User: The target is a tetratricopeptide repeat protein from Stenotrophomonas.

Target sequence: MTLLDGGQAEEARTLLEQAASSPLGDDPYILTGLARARLESGQPALAVETLDGLFARHPDVRRKPEQTLLYAQALAAAQAPGTRAAFERAVECGNDAAARCLYAEWLMAQPQPDDREQARSLFASIIDDAQHWSRHARSHNAAWLERTKAALKGY

Starting minibinder: SSGSPETEEDKKMLAAFLFVGREIAKRLKKDELIDEDDVRGLKRLADRILKEAPGSLTDDAKKFLKKQKKKLKKKIKKVKKAKKKAKKKN

Co-folded model of the target and the binder:
């Protein structure tokens, strides 16, 4: 999801668009991959459309942590209405370091002081949780913890 | 011959094959815990490709995909076994 070179993101998107036009185009794995590739190649509005279709076809996916966070990220990148509600749902579904960190970063970019205060609270909650993580959980969340610390240090 | 409907459908199925193959390879390289639901979804998609590829894939490509599925299943078993051992030591 990061700053990959544009050739790799574009190649992934092209491959997934072809796969999605096959008889397998209704598969949740393909549609999730397509949405991610569209987001990573600078097409967030198309990623949102892809995920809307996925949720309509597969209602059980609406509660999955991966797809709910991806949806919030796509809405944020598209500067679309509903982004706050989507991040809140992603935190409800997953409540993991990734969802809280990304929501807090979005909140920090908003003009309202109350949003920035909520962001600080979310970042602090990640720091608190990290004190109790198992070794596996700390390895899994290492990048999110470092990202959180960097954000709080910039205060 | 070029431009036939089967040739275009073959390209689409090849794309699905390449995507699944790459996604399995990524999971095989990871040292971290594999998400069991993610792997089930990937295996289900691989099975659909193998079932619904009427001549779109060579026998070698089908064999390769079956082999990759088996490697992923083995890695899941190893990760589960290692996770059990780590829990007992904690």
């Amino acid at each position: 999801m990061t700053l990959l070179d544009g050739g790799q993101a574009e190649e992934a998107r092209t491959l997934l668009e072809q796969a999605a036009s096959s008889p397998l185009g209704d598969d949740p794995y393909i549609l999730t991959g397509l949405a991610r590739a569209r987001l990573e190649s600078g097409q967030p509005a198309l990623a949102v459309e892809t995920l809307d279709g996925l949720f309509a076809r597969h209602p059980d996916v609406r509660r999955k942590p991966e797809q709910t966070l991806l949806y919030a990220q796509a809405l944020a990148a598209a500067q679309a209405p509903g982004t706050r509600a989507a991040f809140e749902r992603a935190v409800e579904c997953g409540n993991d370091a990734a969802a809280r960190c990304l929501y807090a970063e979005w909140l920090m970019a908003q003009p309202q002081p109350d949003d920035r205060e909520q962001a600080r609270s979310l970042f602090a909650s990640i720091i608190d949780d990290a004190q109790h993580w198992s070794r596996h959980a700390r390895s899994h969340n290492a990048a999110w913890l470092e990202r959180t610390k960097a954000a709080l240090k910039g205060y | 011959s070029s431009g036939s409907p089967e040739t275009e459908e073959d390209k689409k199925m090849l794309a699905a094959f390449l995507f699944v193959g790459r996604e399995i390879a990524k999971r095989l390289k990871k040292d971290e815990l594999i998400d069991e639901d993610d792997v089930r979804g990937l295996k289900r998609l691989a099975d659909r490709i193998l079932k619904e590829a009427p001549g779109s894939l060579t026998d070698d490509a089908k064999k390769f995909l079956k082999k990759q599925k088996k490697k992923l299943k083995k890695k899941i078993k190893k990760v589960k076994k290692a996770k059990k051992k780590a829990k007992k030591k904690n």

Reply: All structures and binding outcomes here come from computation, not from experiments.

User: The first mutant changes the binder's I to T at position 34, a loop site with no lasting hold on the target. Is that a predicted gain or loss?

Reply: A gain, and this becomes the template. T34 makes no lasting contact either, but binder A16 now meets target A19, and binder D38 forms a salt bridge with target K64. The benefit is probably indirect, through how the loop positions the helices.

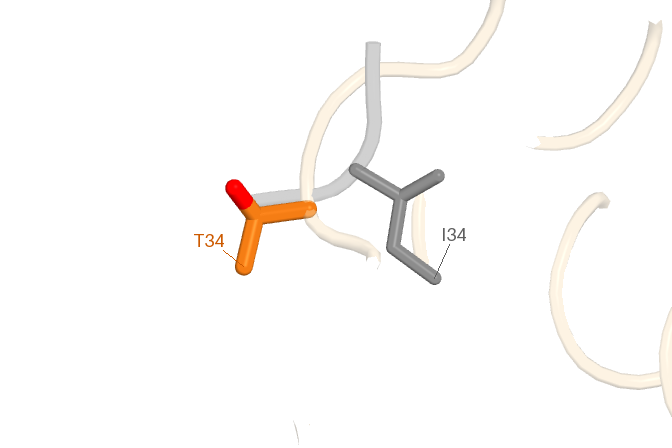
I to T at position 34, with no target residue nearby; close-ups show old side chains gray, new ones orange and target residues blue. These views use one predicted model apiece and draw its polar contacts as dashes; only those that persist from model to model count as bonds in the text.

User: In helix 2, R48 lies against target L24 and pairs with target D26. True or false: R to Y at position 48 changes predicted binding very little.

Reply: False; it deteriorates sharply. Tyrosine keeps the L24 contact but loses the salt bridge, and binder K12 and L45 lose contacts too. This acidic target loop appears to want a positive charge.

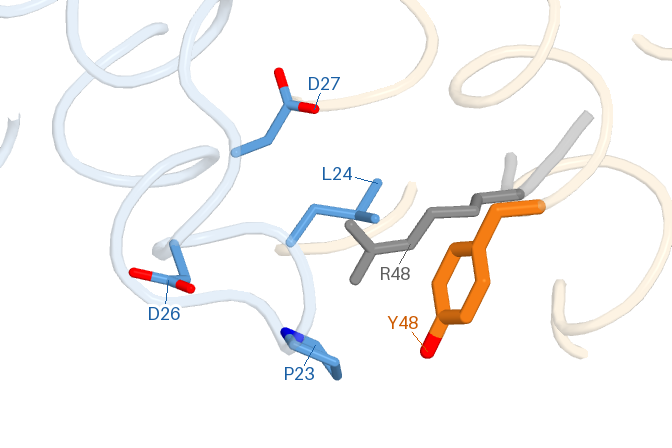
R to Y at position 48, with target P23, L24, D26 and D27.

User: Loop residue E32 grazes target H140. Would E to Q at position 32 be preferred over the template?

Reply: No; neither is predicted to bind better, so the template stays. Glutamine has no persistent contact, suggesting that the glancing one contributes little.

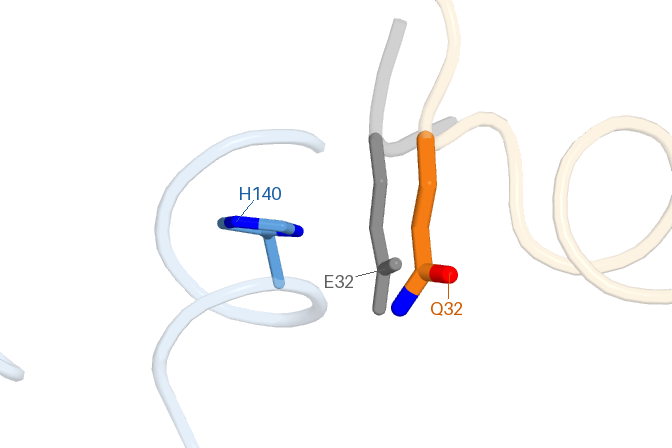
E to Q at position 32, with target H140.

User: L42 in helix 2 rests against target Y29. Is L to V at position 42 a gain or a loss?

Reply: A large predicted loss. Valine still reaches Y29, but binder A15, L18 and F19 lose contacts with target A19, L15 and G33, respectively. Valine branches close to the backbone and suits helices less well, which may unsettle the fit.

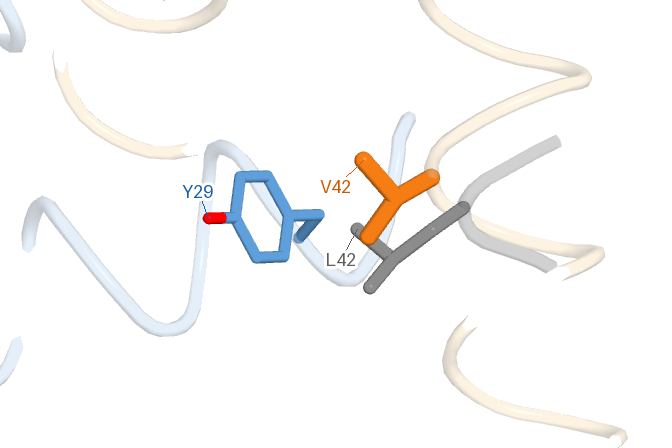
L to V at position 42, with target Y29.

User: Next come E to V at position 9, E to H at 32, D to V at 37 and I to E at 49. E9 contacts target P23 and I49 target L24, while E32 skims target H140 and D37 target Y29 and K64. True or false: predicted binding hardly changes.

Reply: False; it deteriorates greatly, and the binder cannot be placed reliably. A charge against hydrophobic L24 is a plausible cause, but no mutation is tested alone.

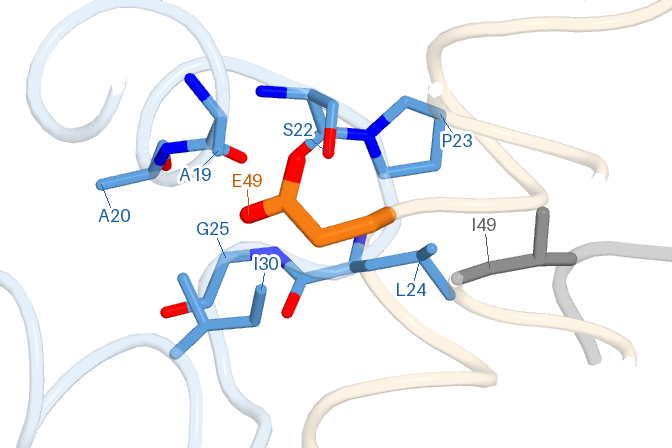
I to E at position 49, overlaid on the template's pose near target P23, L24 and I30.

User: Now take E to S at position 9, A to E at 15, V to I at 20 and L to S at 42. On the target, E9 meets P23, A15 meets L15, Q18 and A19, V20 brushes I30, and L42 meets Y29. Is this mutant preferred?

Reply: No; predicted binding is about equal, and the template stays. The binder repositions, with I20 settling against target I30 and M13 moving from target L24 to Q18 and S22. S9 and S42 make only faint contacts, and E15 keeps target L15 but nears the like-charged target E11. Gains may offset losses, and leucine at 42 is evidently dispensable in this combination.

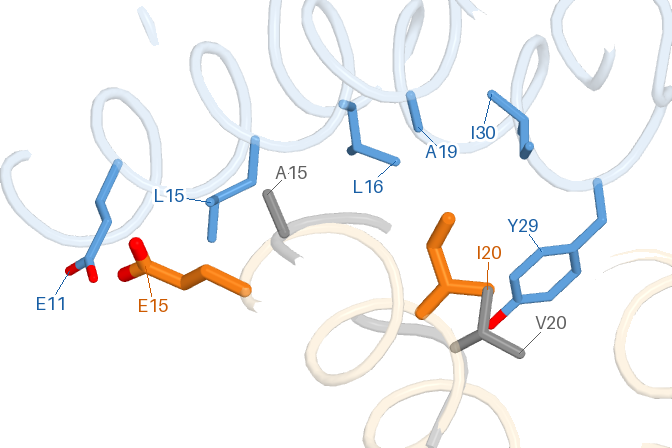
A to E at position 15 and V to I at 20, with target E11, L15 and I30 among the neighbors.

User: What about M to V at position 13, K to E at 30, D to I at 38 and I to L at 49? On the target, M13 contacts P23 and L24, K30 grazes H140, D38 hydrogen-bonds to Y29 and pairs with K64, and I49 contacts L24. Gain or loss?

Reply: A large predicted loss, with no dependable model of the complex. Isoleucine cannot make D38's polar side-chain bonds, a likely problem, though the other mutations may share the blame.

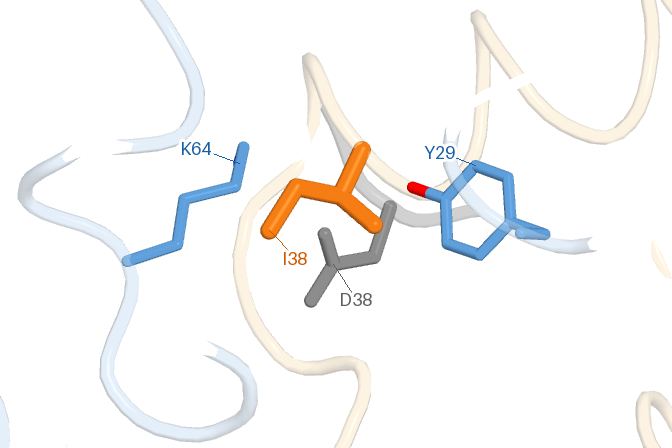
D to I at position 38, overlaid on the template's pose beside target Y29 and K64.

User: Consider F to N at position 19, R to K at 22, L to I at 42 and R to F at 48. F19 lies against target L16, I30 and G33, R22 skims target L15, and L42 and R48 keep their contacts with target Y29, L24 and D26. True or false: predicted binding barely moves.

Reply: False; it falls steeply, and the binder's placement is uncertain. Losing both F19's hydrophobic ring and R48's charge could explain it, but their effects cannot be separated from the rest.

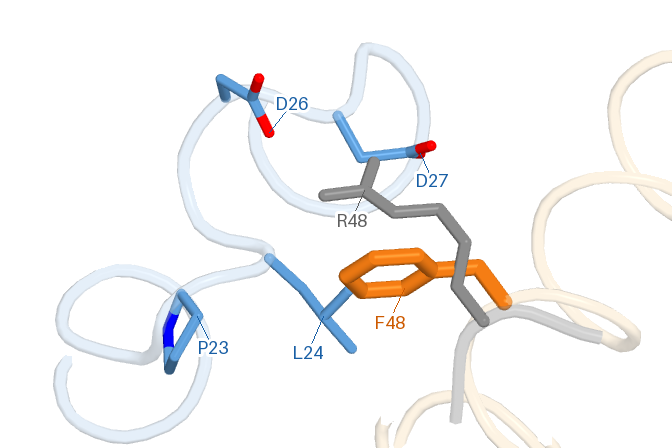
R to F at position 48, overlaid on the template's pose with target P23, L24, D26 and D27.

User: G41 in helix 2 only just reaches target Y29. Would G to N at position 41 be preferred?

Reply: No, the template is predicted to bind better. N41 also just reaches Y29. Binder R27 gains contact with that tyrosine, but binder D38 loses a hydrogen bond to it, perhaps because the added side chain crowds the site.

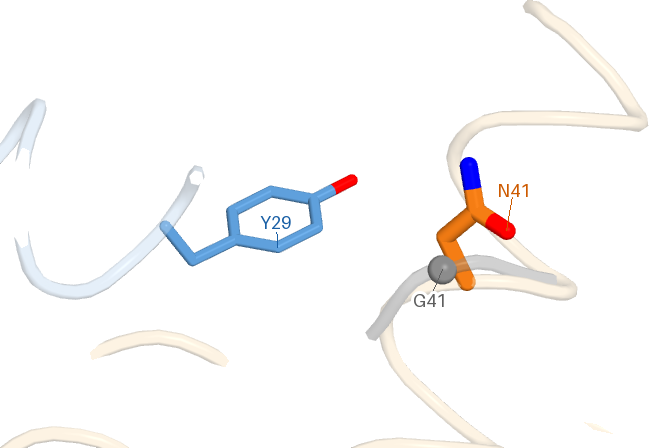
G to N at position 41, with target Y29.

User: A16 in helix 1 sits against target A19. Is A to L at position 16 a gain or a loss?

Reply: A predicted loss. Leucine keeps that contact, but the binder shifts. Despite new contacts elsewhere, its K12 leaves target S21 and S22, and its M13 leaves target L24. The spot may be too tight for leucine.

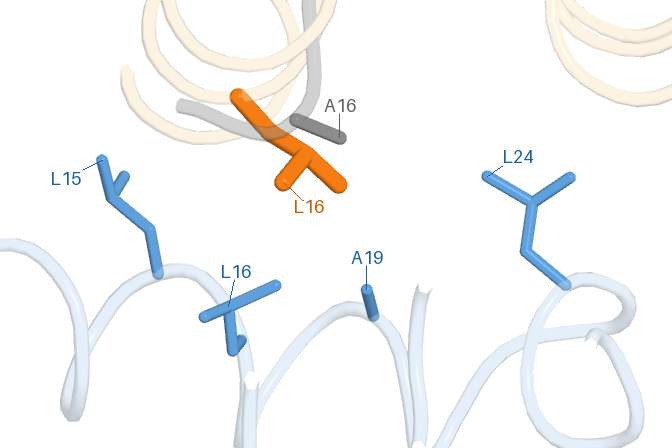
A to L at position 16, with target L15, L16, A19 and L24.

User: Next are K to R at position 26, K to E at 29, K to R at 30 and P to A at 54. K30 brushes target H140, and the others have no regular contact. True or false: predicted binding changes very little.

Reply: False; it improves, and this becomes the template. R30 hydrogen-bonds to target T2, while the others still lack regular contacts. Arginine's reach may help, but no single mutation can take the credit.

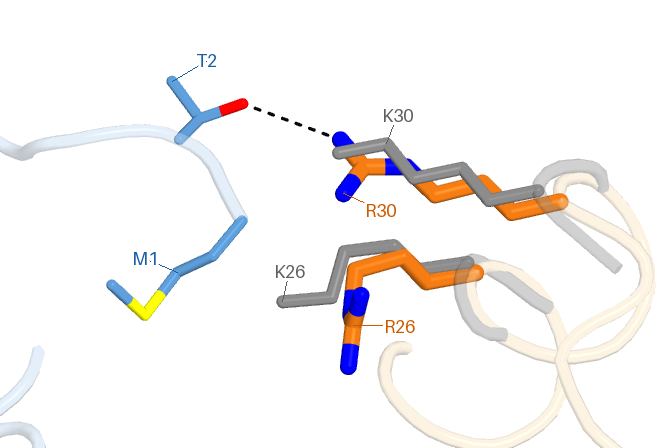
K to R at positions 30 and 26, with target M1 and T2.

User: K12 in helix 1 lies along target Q18, S21 and S22. Would K to H at position 12 be preferred?

Reply: No; neither is predicted to bind better, so the template stays. Histidine keeps the same contacts, suggesting that covering this polar surface matters more than charge.

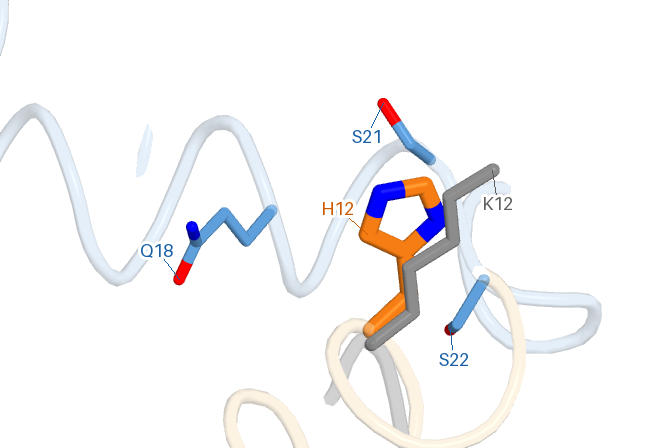
K to H at position 12, with target Q18, S21 and S22.

User: E52 in helix 2 skims target P23 and L24. Is E to N at position 52 a gain or a loss?

Reply: Neither one, by prediction, and it is not kept. Asparagine still skims L24, and this peripheral site seems to contribute little.

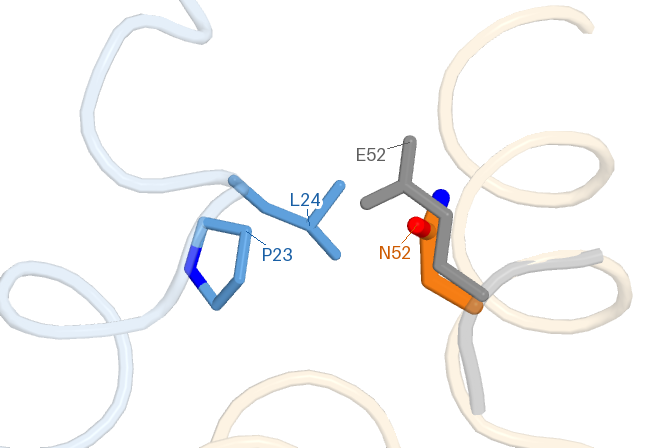
E to N at position 52, with target P23 and L24.

User: L45 in helix 2 fits against target D27 and I30. True or false: L to M at position 45 leaves predicted binding much the same.

Reply: False; it deteriorates sharply. Methionine keeps those contacts and adds target L24, yet binder D35 and D38 lose their salt bridges to target K64. The longer side chain may nudge the helix out of alignment.

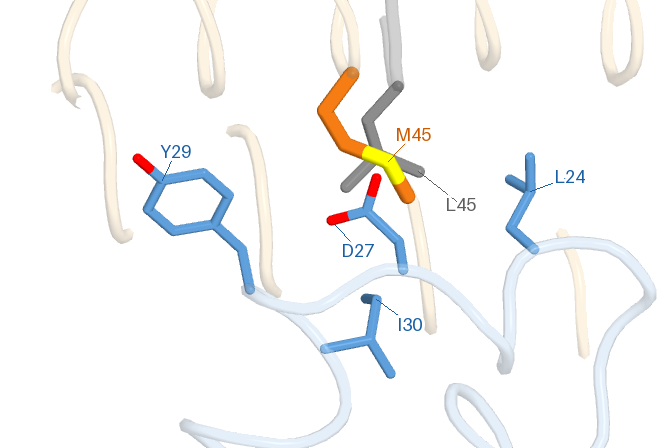
L to M at position 45, with target L24, D27, Y29 and I30.

User: D47 in helix 2 has no persistent target contact. Would D to E at position 47 be preferred?

Reply: Yes, it is predicted to bind better and becomes the template. E47 also stays off the target, but the binder resettles. Its E9 hydrogen-bonds to target Q18, its M13 trades target L24 for Q18 and S22, and its K12 leaves target S21 and S22. Glutamate suits helices better than aspartate, which may help, but the contacts give no direct explanation.

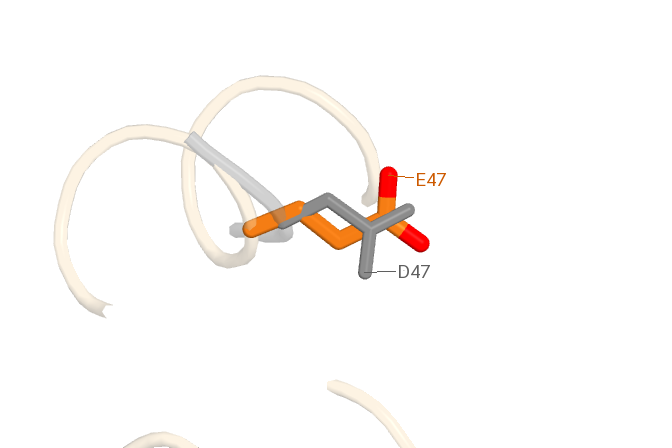
D to E at position 47, with no target residue nearby.

User: In this template, R48 hydrogen-bonds to the backbone of target P23, contacts L24 and pairs with D26. Is R to Y at position 48 a gain or a loss here?

Reply: Again a large predicted loss, this time without a trustworthy pose. Arginine's charge and hydrogen bonding seem hard to replace with a ring.

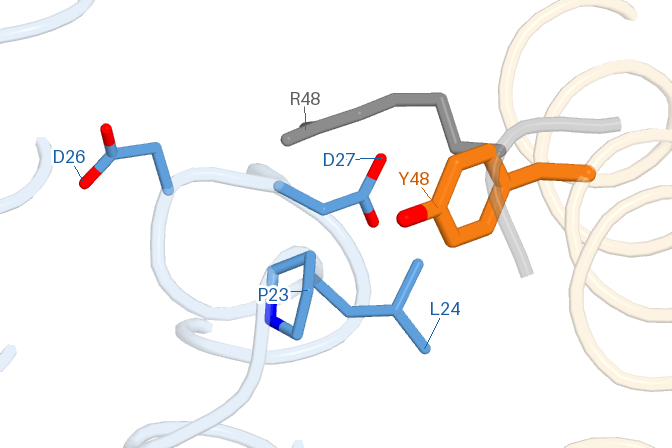
R to Y at position 48, with target P23, L24, D26 and D27.

User: Take E to D at position 9, K to G at 12, E to K at 23 and E to L at 32. E9 hydrogen-bonds to target Q18, K12 rests on it, E23 has no regular contact, and E32 grazes target T2. True or false: predicted binding changes very little.

Reply: False; it deteriorates greatly. The binder shifts, D9 and G12 only brush the target, L32 has no lasting contact, and binder M13 and A16 lose target Q18. New contacts, including K23 with target Y29, do not compensate. Losing the grip on Q18 is a plausible cause, though no mutation is isolated.

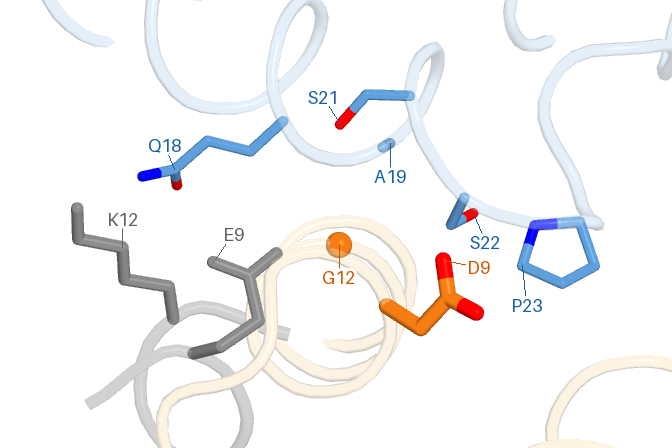
K to G at position 12 and E to D at 9, with target Q18, A19, S21, S22 and P23.

User: Which design is best overall, and what does this target want?

Reply: The best carries I to T at position 34, K to R at 26 and 30, K to E at 29, P to A at 54 and D to E at 47. It has a confidently modelled interface and is predicted to bind far better than the start.

Its sequence: SSGSPETEEDKKMLAAFLFVGREIARRLERDELTDEDDVRGLKRLAERILKEAAGSLTDDAKKFLKKQKKKLKKKIKKVKKAKKKAKKKN

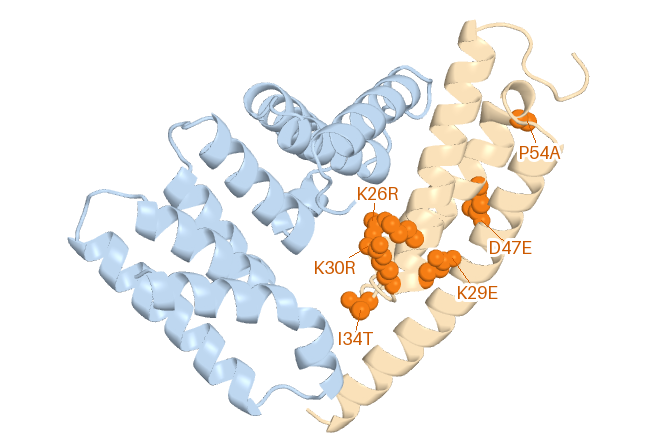
The final complex, with the target pale blue, the binder pale orange and changed side chains as orange spheres.

In helix 2, the predictions favor arginine at 48 for target P23, L24 and D26, hydrophobic L45 and I49 for target I30 and L24, and L42 against target Y29. They favor acidic residues at 35 and 38 for target K64, with D38 also hydrogen-bonding to Y29.

In helix 1, they favor E9, M13, a small residue at 16 and lysine or histidine at 12 around target Q18. Hydrophobic F17 covers target L24, F19 covers target A12, L15 and L16, and R27 pairs with target E66, though none of these three is tested alone.

The predictions argue against an aromatic ring at 48, valine at 42, methionine at 45, leucine at 16 and asparagine at 41. They favor preserving the central contacts and exploring nearby, since every improvement comes from positions with little or no prior target contact.